The target is a SpoVT-AbrB domain-containing protein from Halobacteria, and the sequence studied may represent a single domain of it. Its binding site combines nonpolar strand residues with neighbouring helices and polar loops, several of them acidic. The binder is a nanobody, numbered sequentially along its chain rather than by an antibody convention. All structures and binding effects described here are computed, not measured.

Target sequence: MASHGMDRRTISRRGQLTVPESLESDSIVTVDEPAVWGTHEDGTVAVLSRTRDVIDTHPELTVAGTSVPDATGTVAVPVPVFETVAGIEPRATVVFVSTQALRARGAVAVVSEQQFAGESKPVTSLARLEQVDGS

Starting nanobody: DVQLVESGGGVVQPGGSLRLSCVASGYISDFLLIGWYRQAPGKEREKVAHIGIYGGTYYADSAKGRFTISRDESKNTVYLQMNSLRPEDTAAYYCRAISLDDFTVYWGQGTLVTVSS

Each design is compared with the baseline, the best design up to that point. The first makes the replacement Leu100Ala in CDR3, where the leucine rests against the target's Val97 and Thr99. There is reason to expect stronger binding, and this design becomes the baseline. Alanine only grazes target Thr99 and Leu102, but the pose shifts, bringing binder Leu32 against target Ala109 and binder Val105 against target Glu60. The smaller side chain may let the loop settle more comfortably.

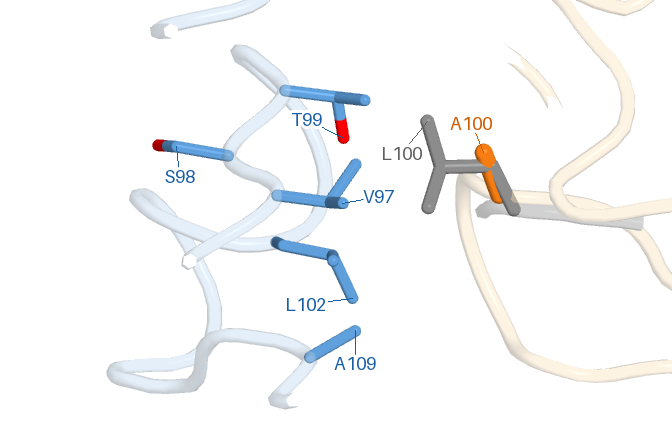
Leu100Ala beside target Val97, Thr99 and Leu102, with the old side chain gray, the new one orange and the target's residues blue. Here and below, any dashes link polar atoms that lie close in one sampled model; the description keeps to bonds found in a majority of the models.

Val105Thr alters that CDR3 valine lying against target Glu60. Binding is predicted to be tighter than the baseline's, and the replacement is carried forward with Ala100. Threonine keeps the contact and adds a hydrogen bond to Glu60, probably because it offers the carboxylate a hydroxyl without changing size. Binder Arg96 also gains a salt bridge to Glu60, and binder Thr57 a backbone hydrogen bond with target Gln115.

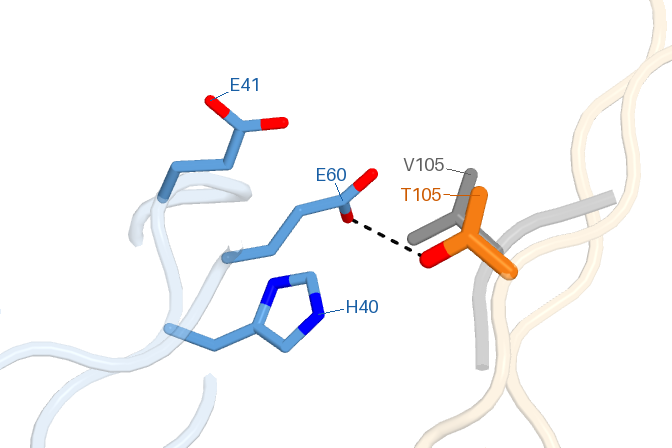
Val105Thr with target His40, Glu41 and Glu60.

In CDR1, Leu32Phe replaces a side chain nestled among target Val45, Val97, Ala109 and Phe116. The variant is set aside, as it is predicted to bind far worse. Phenylalanine reaches target Leu102 but leaves Val45 and Phe116, and in the shifted pose binder His50 no longer lies against target Thr44 or Phe116. The ring seems too bulky for this hollow.

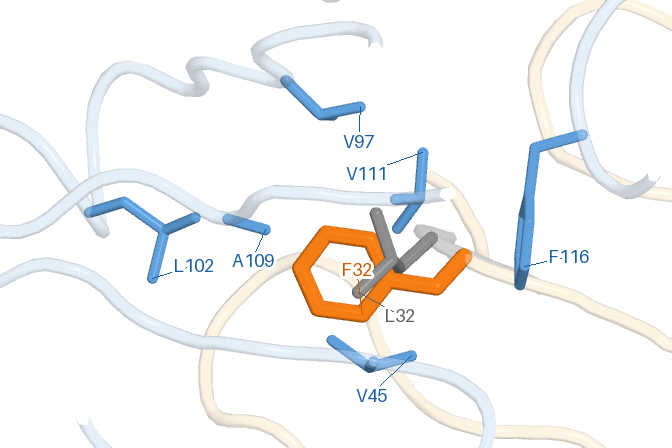
Leu32Phe among target Val45, Val97, Leu102, Ala109 and Phe116.

Ala100Leu restores the original residue where the binder's alanine skims target Thr99 and Leu102. Modelling suggests poorer binding, so alanine stays. Leucine rests on Thr99, but contacts are lost between binder Leu32 and target Ala109, and between binder Ile53 and target Val97. Bulk here apparently costs better contacts elsewhere.

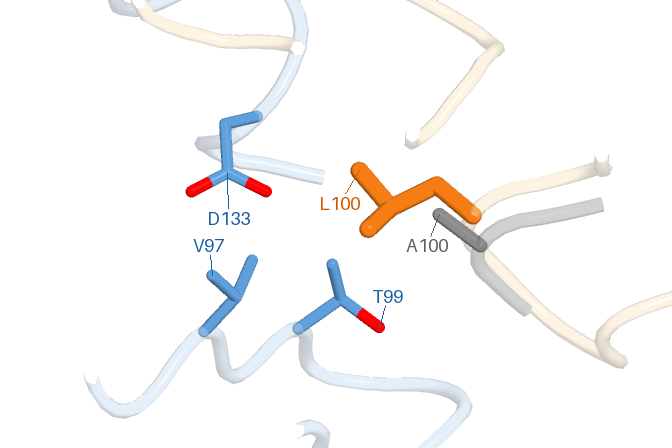
Ala100Leu near target Val97 and Thr99.

Leu32Gly removes the binder side chain that meets target Val45, Val97, Ala109 and Phe116. Predicted affinity falls sharply, and no reliable pose emerges. Taken with the phenylalanine result, this implies that the hollow needs filling by a nonpolar group of about leucine's size.

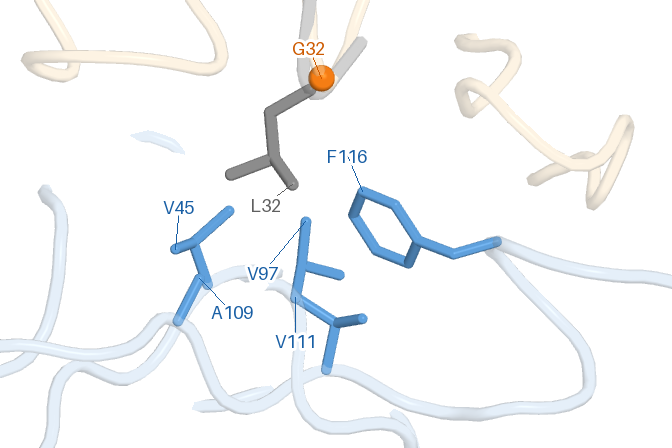
Leu32Gly laid onto the earlier design's pose, with target Val45, Val97, Ala109 and Phe116.

The next design pairs Ala100Leu with Thr104Glu in CDR3, where alanine lightly touches target Thr99 and Leu102, and threonine brushes target His58. Much weaker binding is to be expected. Leucine contacts target Val97 and Thr99, glutamate finds no lasting partner, and the backbone hydrogen bond from binder Phe103 to His58 disappears. The loss exceeds that of Ala100Leu alone, so glutamate probably adds a penalty, perhaps by bringing negative charge near an acidic surface.

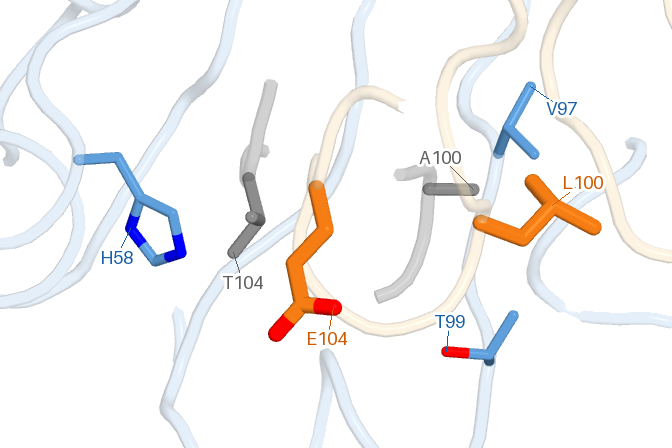
Ala100Leu and Thr104Glu with target His58, Val97 and Thr99.

Thr105Ile replaces the binder threonine that touches and hydrogen-bonds to target Glu60. The complex is likely to be far looser than the baseline. Isoleucine lies against target His40, Glu41 and Glu60 but cannot form the side-chain hydrogen bond. As with valine, a purely nonpolar group appears ill suited to these polar neighbours.

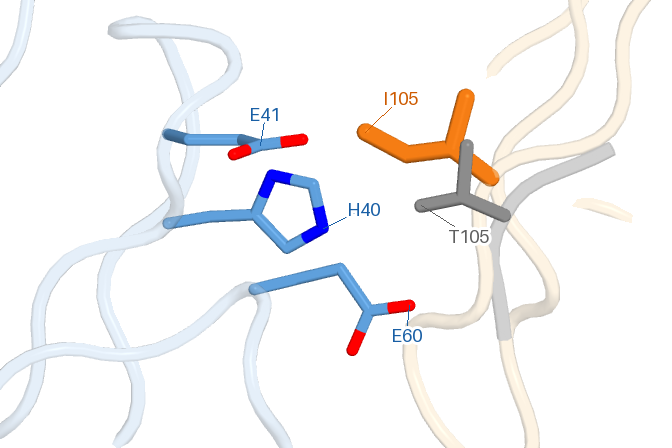
Thr105Ile beside target His40, Glu41 and Glu60.

In CDR2, His50Thr changes a residue that lies against target Thr44 and Phe116 and hydrogen-bonds to the backbone of Gln115. This variant is dropped, with much poorer predicted binding. Threonine makes no consistent contact, presumably being too short to span the gap, and binder Leu32 also loses touch with Phe116.

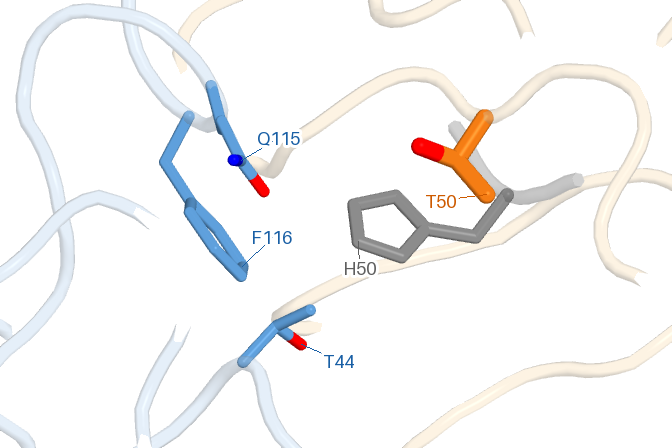
His50Thr with target Thr44, Gln115 and Phe116.

Ile98Pro concerns the CDR3 isoleucine resting on target His40 and Asp42. The calculations point to far poorer binding and yield no dependable pose. Proline restricts the backbone and lacks an amide hydrogen, so it may distort the loop, although the loss of isoleucine's contacts could also be responsible.

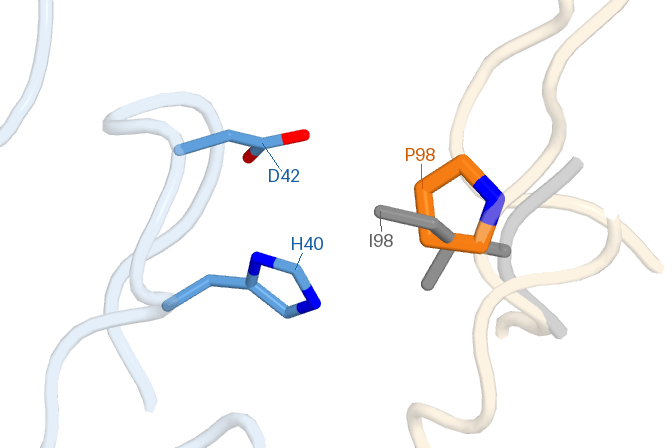
Ile98Pro near target His40 and Asp42.

His50Tyr puts a larger ring in place of the binder histidine that meets target Thr44, Phe116 and the Gln115 backbone. The replacement lowers predicted affinity, though less than threonine does. Tyrosine keeps both packing partners and hydrogen-bonds to Gln115, but the pose moves and binder Gly55 loses its backbone bond with Phe116. Histidine's size seems to preserve the alignment of CDR2 better.

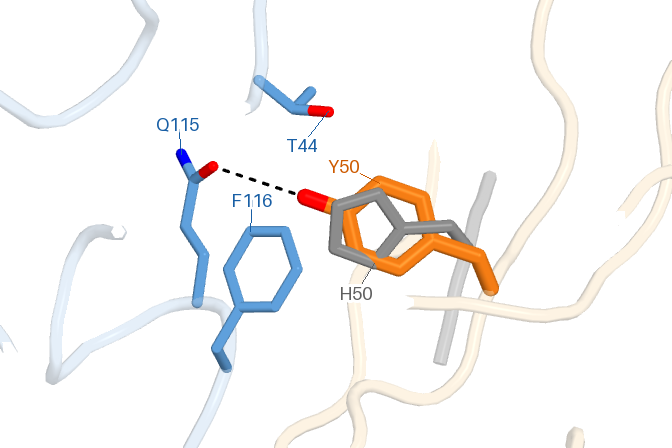
His50Tyr with target Thr44, Gln115 and Phe116.

Gly55Gln and Phe103Ser are introduced together. The CDR2 glycine shares a backbone hydrogen bond with target Phe116, while the CDR3 phenylalanine contacts target Val47, His58, Leu61, Leu102 and Ala109 and bonds to His58 through its backbone. There are grounds to expect far weaker binding, and the model cannot place the nanobody with confidence. Glutamine may strain the CDR2 turn and serine may leave a nonpolar pocket empty, but their effects cannot be separated.

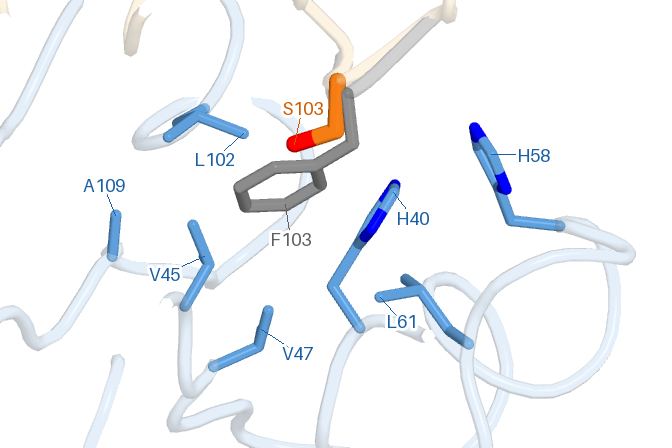
Phe103Ser laid onto the earlier design's pose, with target Val47, His58, Leu61, Leu102 and Ala109.

Asp101Ser replaces a CDR3 aspartate that hydrogen-bonds to target Thr99 and touches target Ala101. Binding is predicted to be on a par with the baseline, which is retained. Serine makes only glancing contacts, while the backbone of binder Ala100 gains a hydrogen bond to Thr99. That exchange may compensate, and the negative charge appears dispensable.

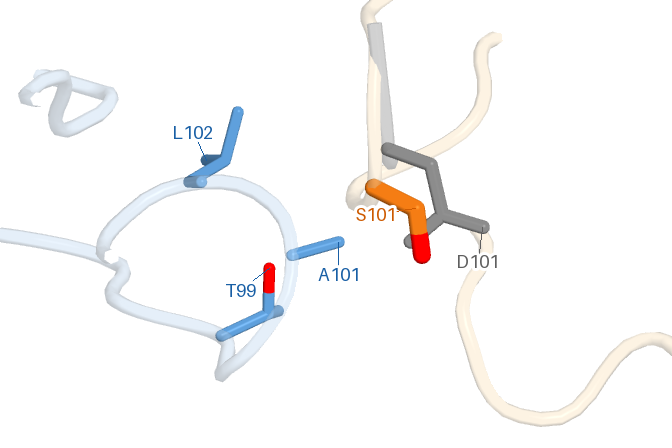
Asp101Ser beside target Thr99, Ala101 and Leu102.

Gly56Leu and Tyr58Gln both fall in CDR2, where glycine bonds to the backbone of target Phe116 and tyrosine rests on target Thr44 and Gln115. The variant is discarded, since it is modelled as binding much worse. In an altered pose, leucine meets target Glu113, and glutamine touches Phe116 and bonds to the backbone of target Gln114. The hydrogen bonds made by binder Gly56 and His50 are gone, suggesting that CDR2 has slipped, though neither replacement can be singled out.

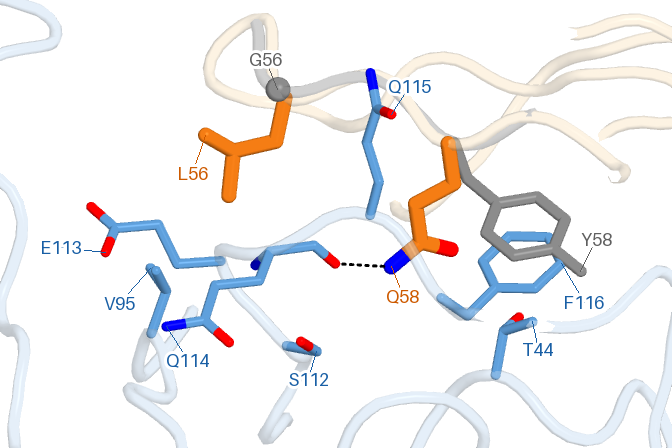
Gly56Leu and Tyr58Gln, with the old binder laid onto the new pose, near target Thr44, Glu113, Gln114, Gln115 and Phe116.

Gly56Tyr changes only the binder glycine paired with the backbone of target Phe116. Modelling indicates poorer binding, and glycine is kept. Tyrosine spreads along the target from Gln115 to Gly118, but the pose shifts and the backbone bond is lost. The added surface apparently cannot repay the close approach that glycine allows.

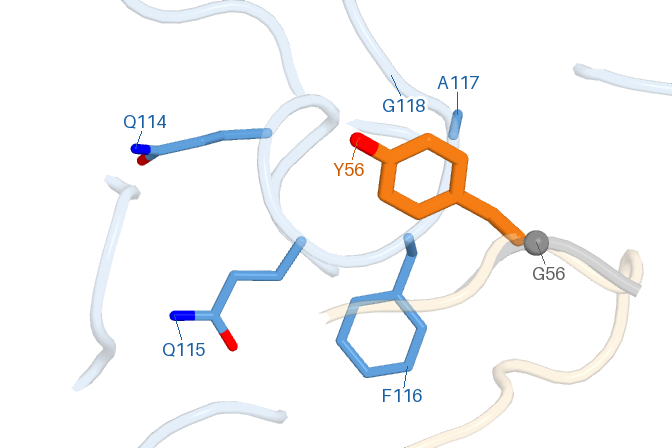
Gly56Tyr, with the old binder laid onto the new pose, along target Gln115, Phe116, Ala117 and Gly118.

Phe103Trp enlarges the binder ring lodged among target Val47, His58, Leu61, Leu102 and Ala109. Predicted affinity is essentially unchanged, and the baseline stands. Tryptophan keeps these contacts and reaches target Ala107 and Val108, while binder Thr105 packs less closely against target Glu60. The pocket seems to accept extra bulk without rewarding it.

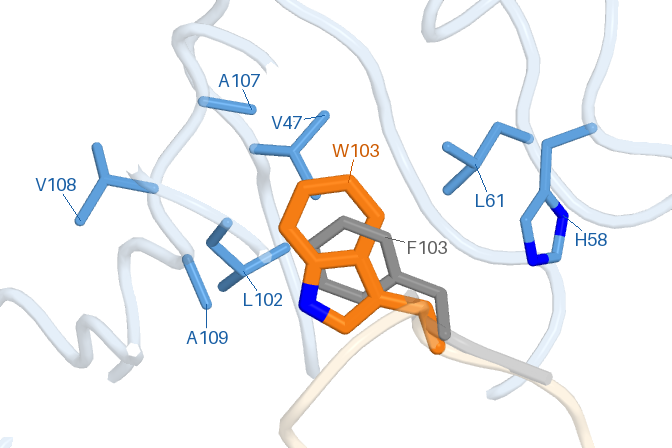
Phe103Trp among target Val47, His58, Leu61, Leu102, Ala107, Val108 and Ala109.

Another design combines Phe103Trp, in that same pocket, with Tyr58Gly, which removes the binder ring lying on target Thr44 and Gln115. It is expected to bind far more weakly. Glycine holds no stable contact, the pose changes, and the framework residue Lys47 loses its salt bridge to target Asp42. Tryptophan remains in the pocket and is neutral on its own, so the missing tyrosine is the likelier cause.

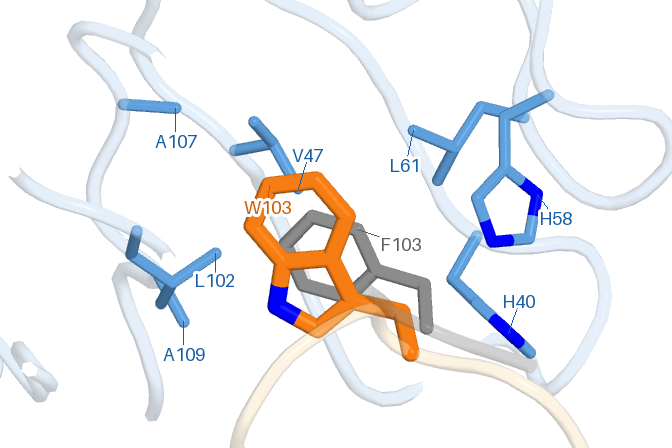
Phe103Trp in the design also carrying Tyr58Gly, with target His40, Val47, His58, Leu61, Leu102 and Ala107.

Arg96Gln and Phe103Leu alter two CDR3 residues. Arginine forms salt bridges with target Glu41, Asp42 and Glu60, and phenylalanine occupies the pocket around target Val47 and Leu61. Binding is likely to be tighter than the baseline's, and both replacements are adopted. Glutamine hydrogen-bonds to Asp42, while leucine contacts Val47 and Leu61 and bonds through its backbone to target His40 and His58. Binder Thr105 adds a backbone bond to Glu60. Smaller side chains may let the loop's backbone sit closer, but the contacts do not readily explain a gain despite the lost salt bridges, and neither replacement can be credited alone.

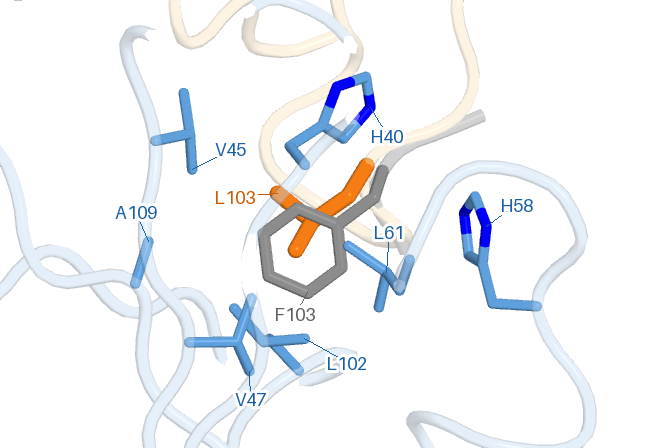
Phe103Leu in the design also carrying Arg96Gln, with target His40, Val47, His58 and Leu61.

This design is the best overall. It carries Arg96Gln, Leu100Ala, Phe103Leu and Val105Thr, has a confidently modelled interface, and is predicted to bind far better than the starting nanobody.

Final nanobody: DVQLVESGGGVVQPGGSLRLSCVASGYISDFLLIGWYRQAPGKEREKVAHIGIYGGTYYADSAKGRFTISRDESKNTVYLQMNSLRPEDTAAYYCQAISADDLTTYWGQGTLVTVSS

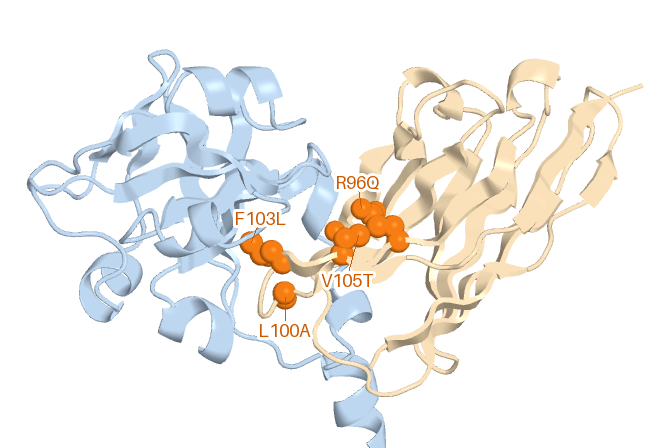
The whole final complex, with the target pale blue, the binder pale orange and the side chains that differ from the start as orange spheres.

The predictions favor a binder that fits closely around target Phe116. Binder Leu32 fills the hollow beside target Val45 and Val97, His50 and Tyr58 supply rings near target Thr44 and Gln115, and Gly55 and Gly56 pair with the Phe116 backbone. Binder Tyr54, Tyr37 and Lys47 also contribute contacts, the last two to target Asp42, but remain untested.

In CDR3, the predictions favor retaining Ile98, with a small residue at 100, a hydroxyl at 105 for target Glu60, and a nonpolar side chain at 103 for target Val47 and Leu61. Position 101 tolerates serine, and position 96 needs no positive charge, at least alongside Leu103. They disfavor a ring or glycine at 32, threonine or tyrosine at 50, bulk at 56 or 100, proline at 98, a nonpolar group at 105, and probably glycine at 58 and glutamate at 104. Across these designs, extra contact surface counts for less than side chains sized to preserve the pose and its hydrogen bonds.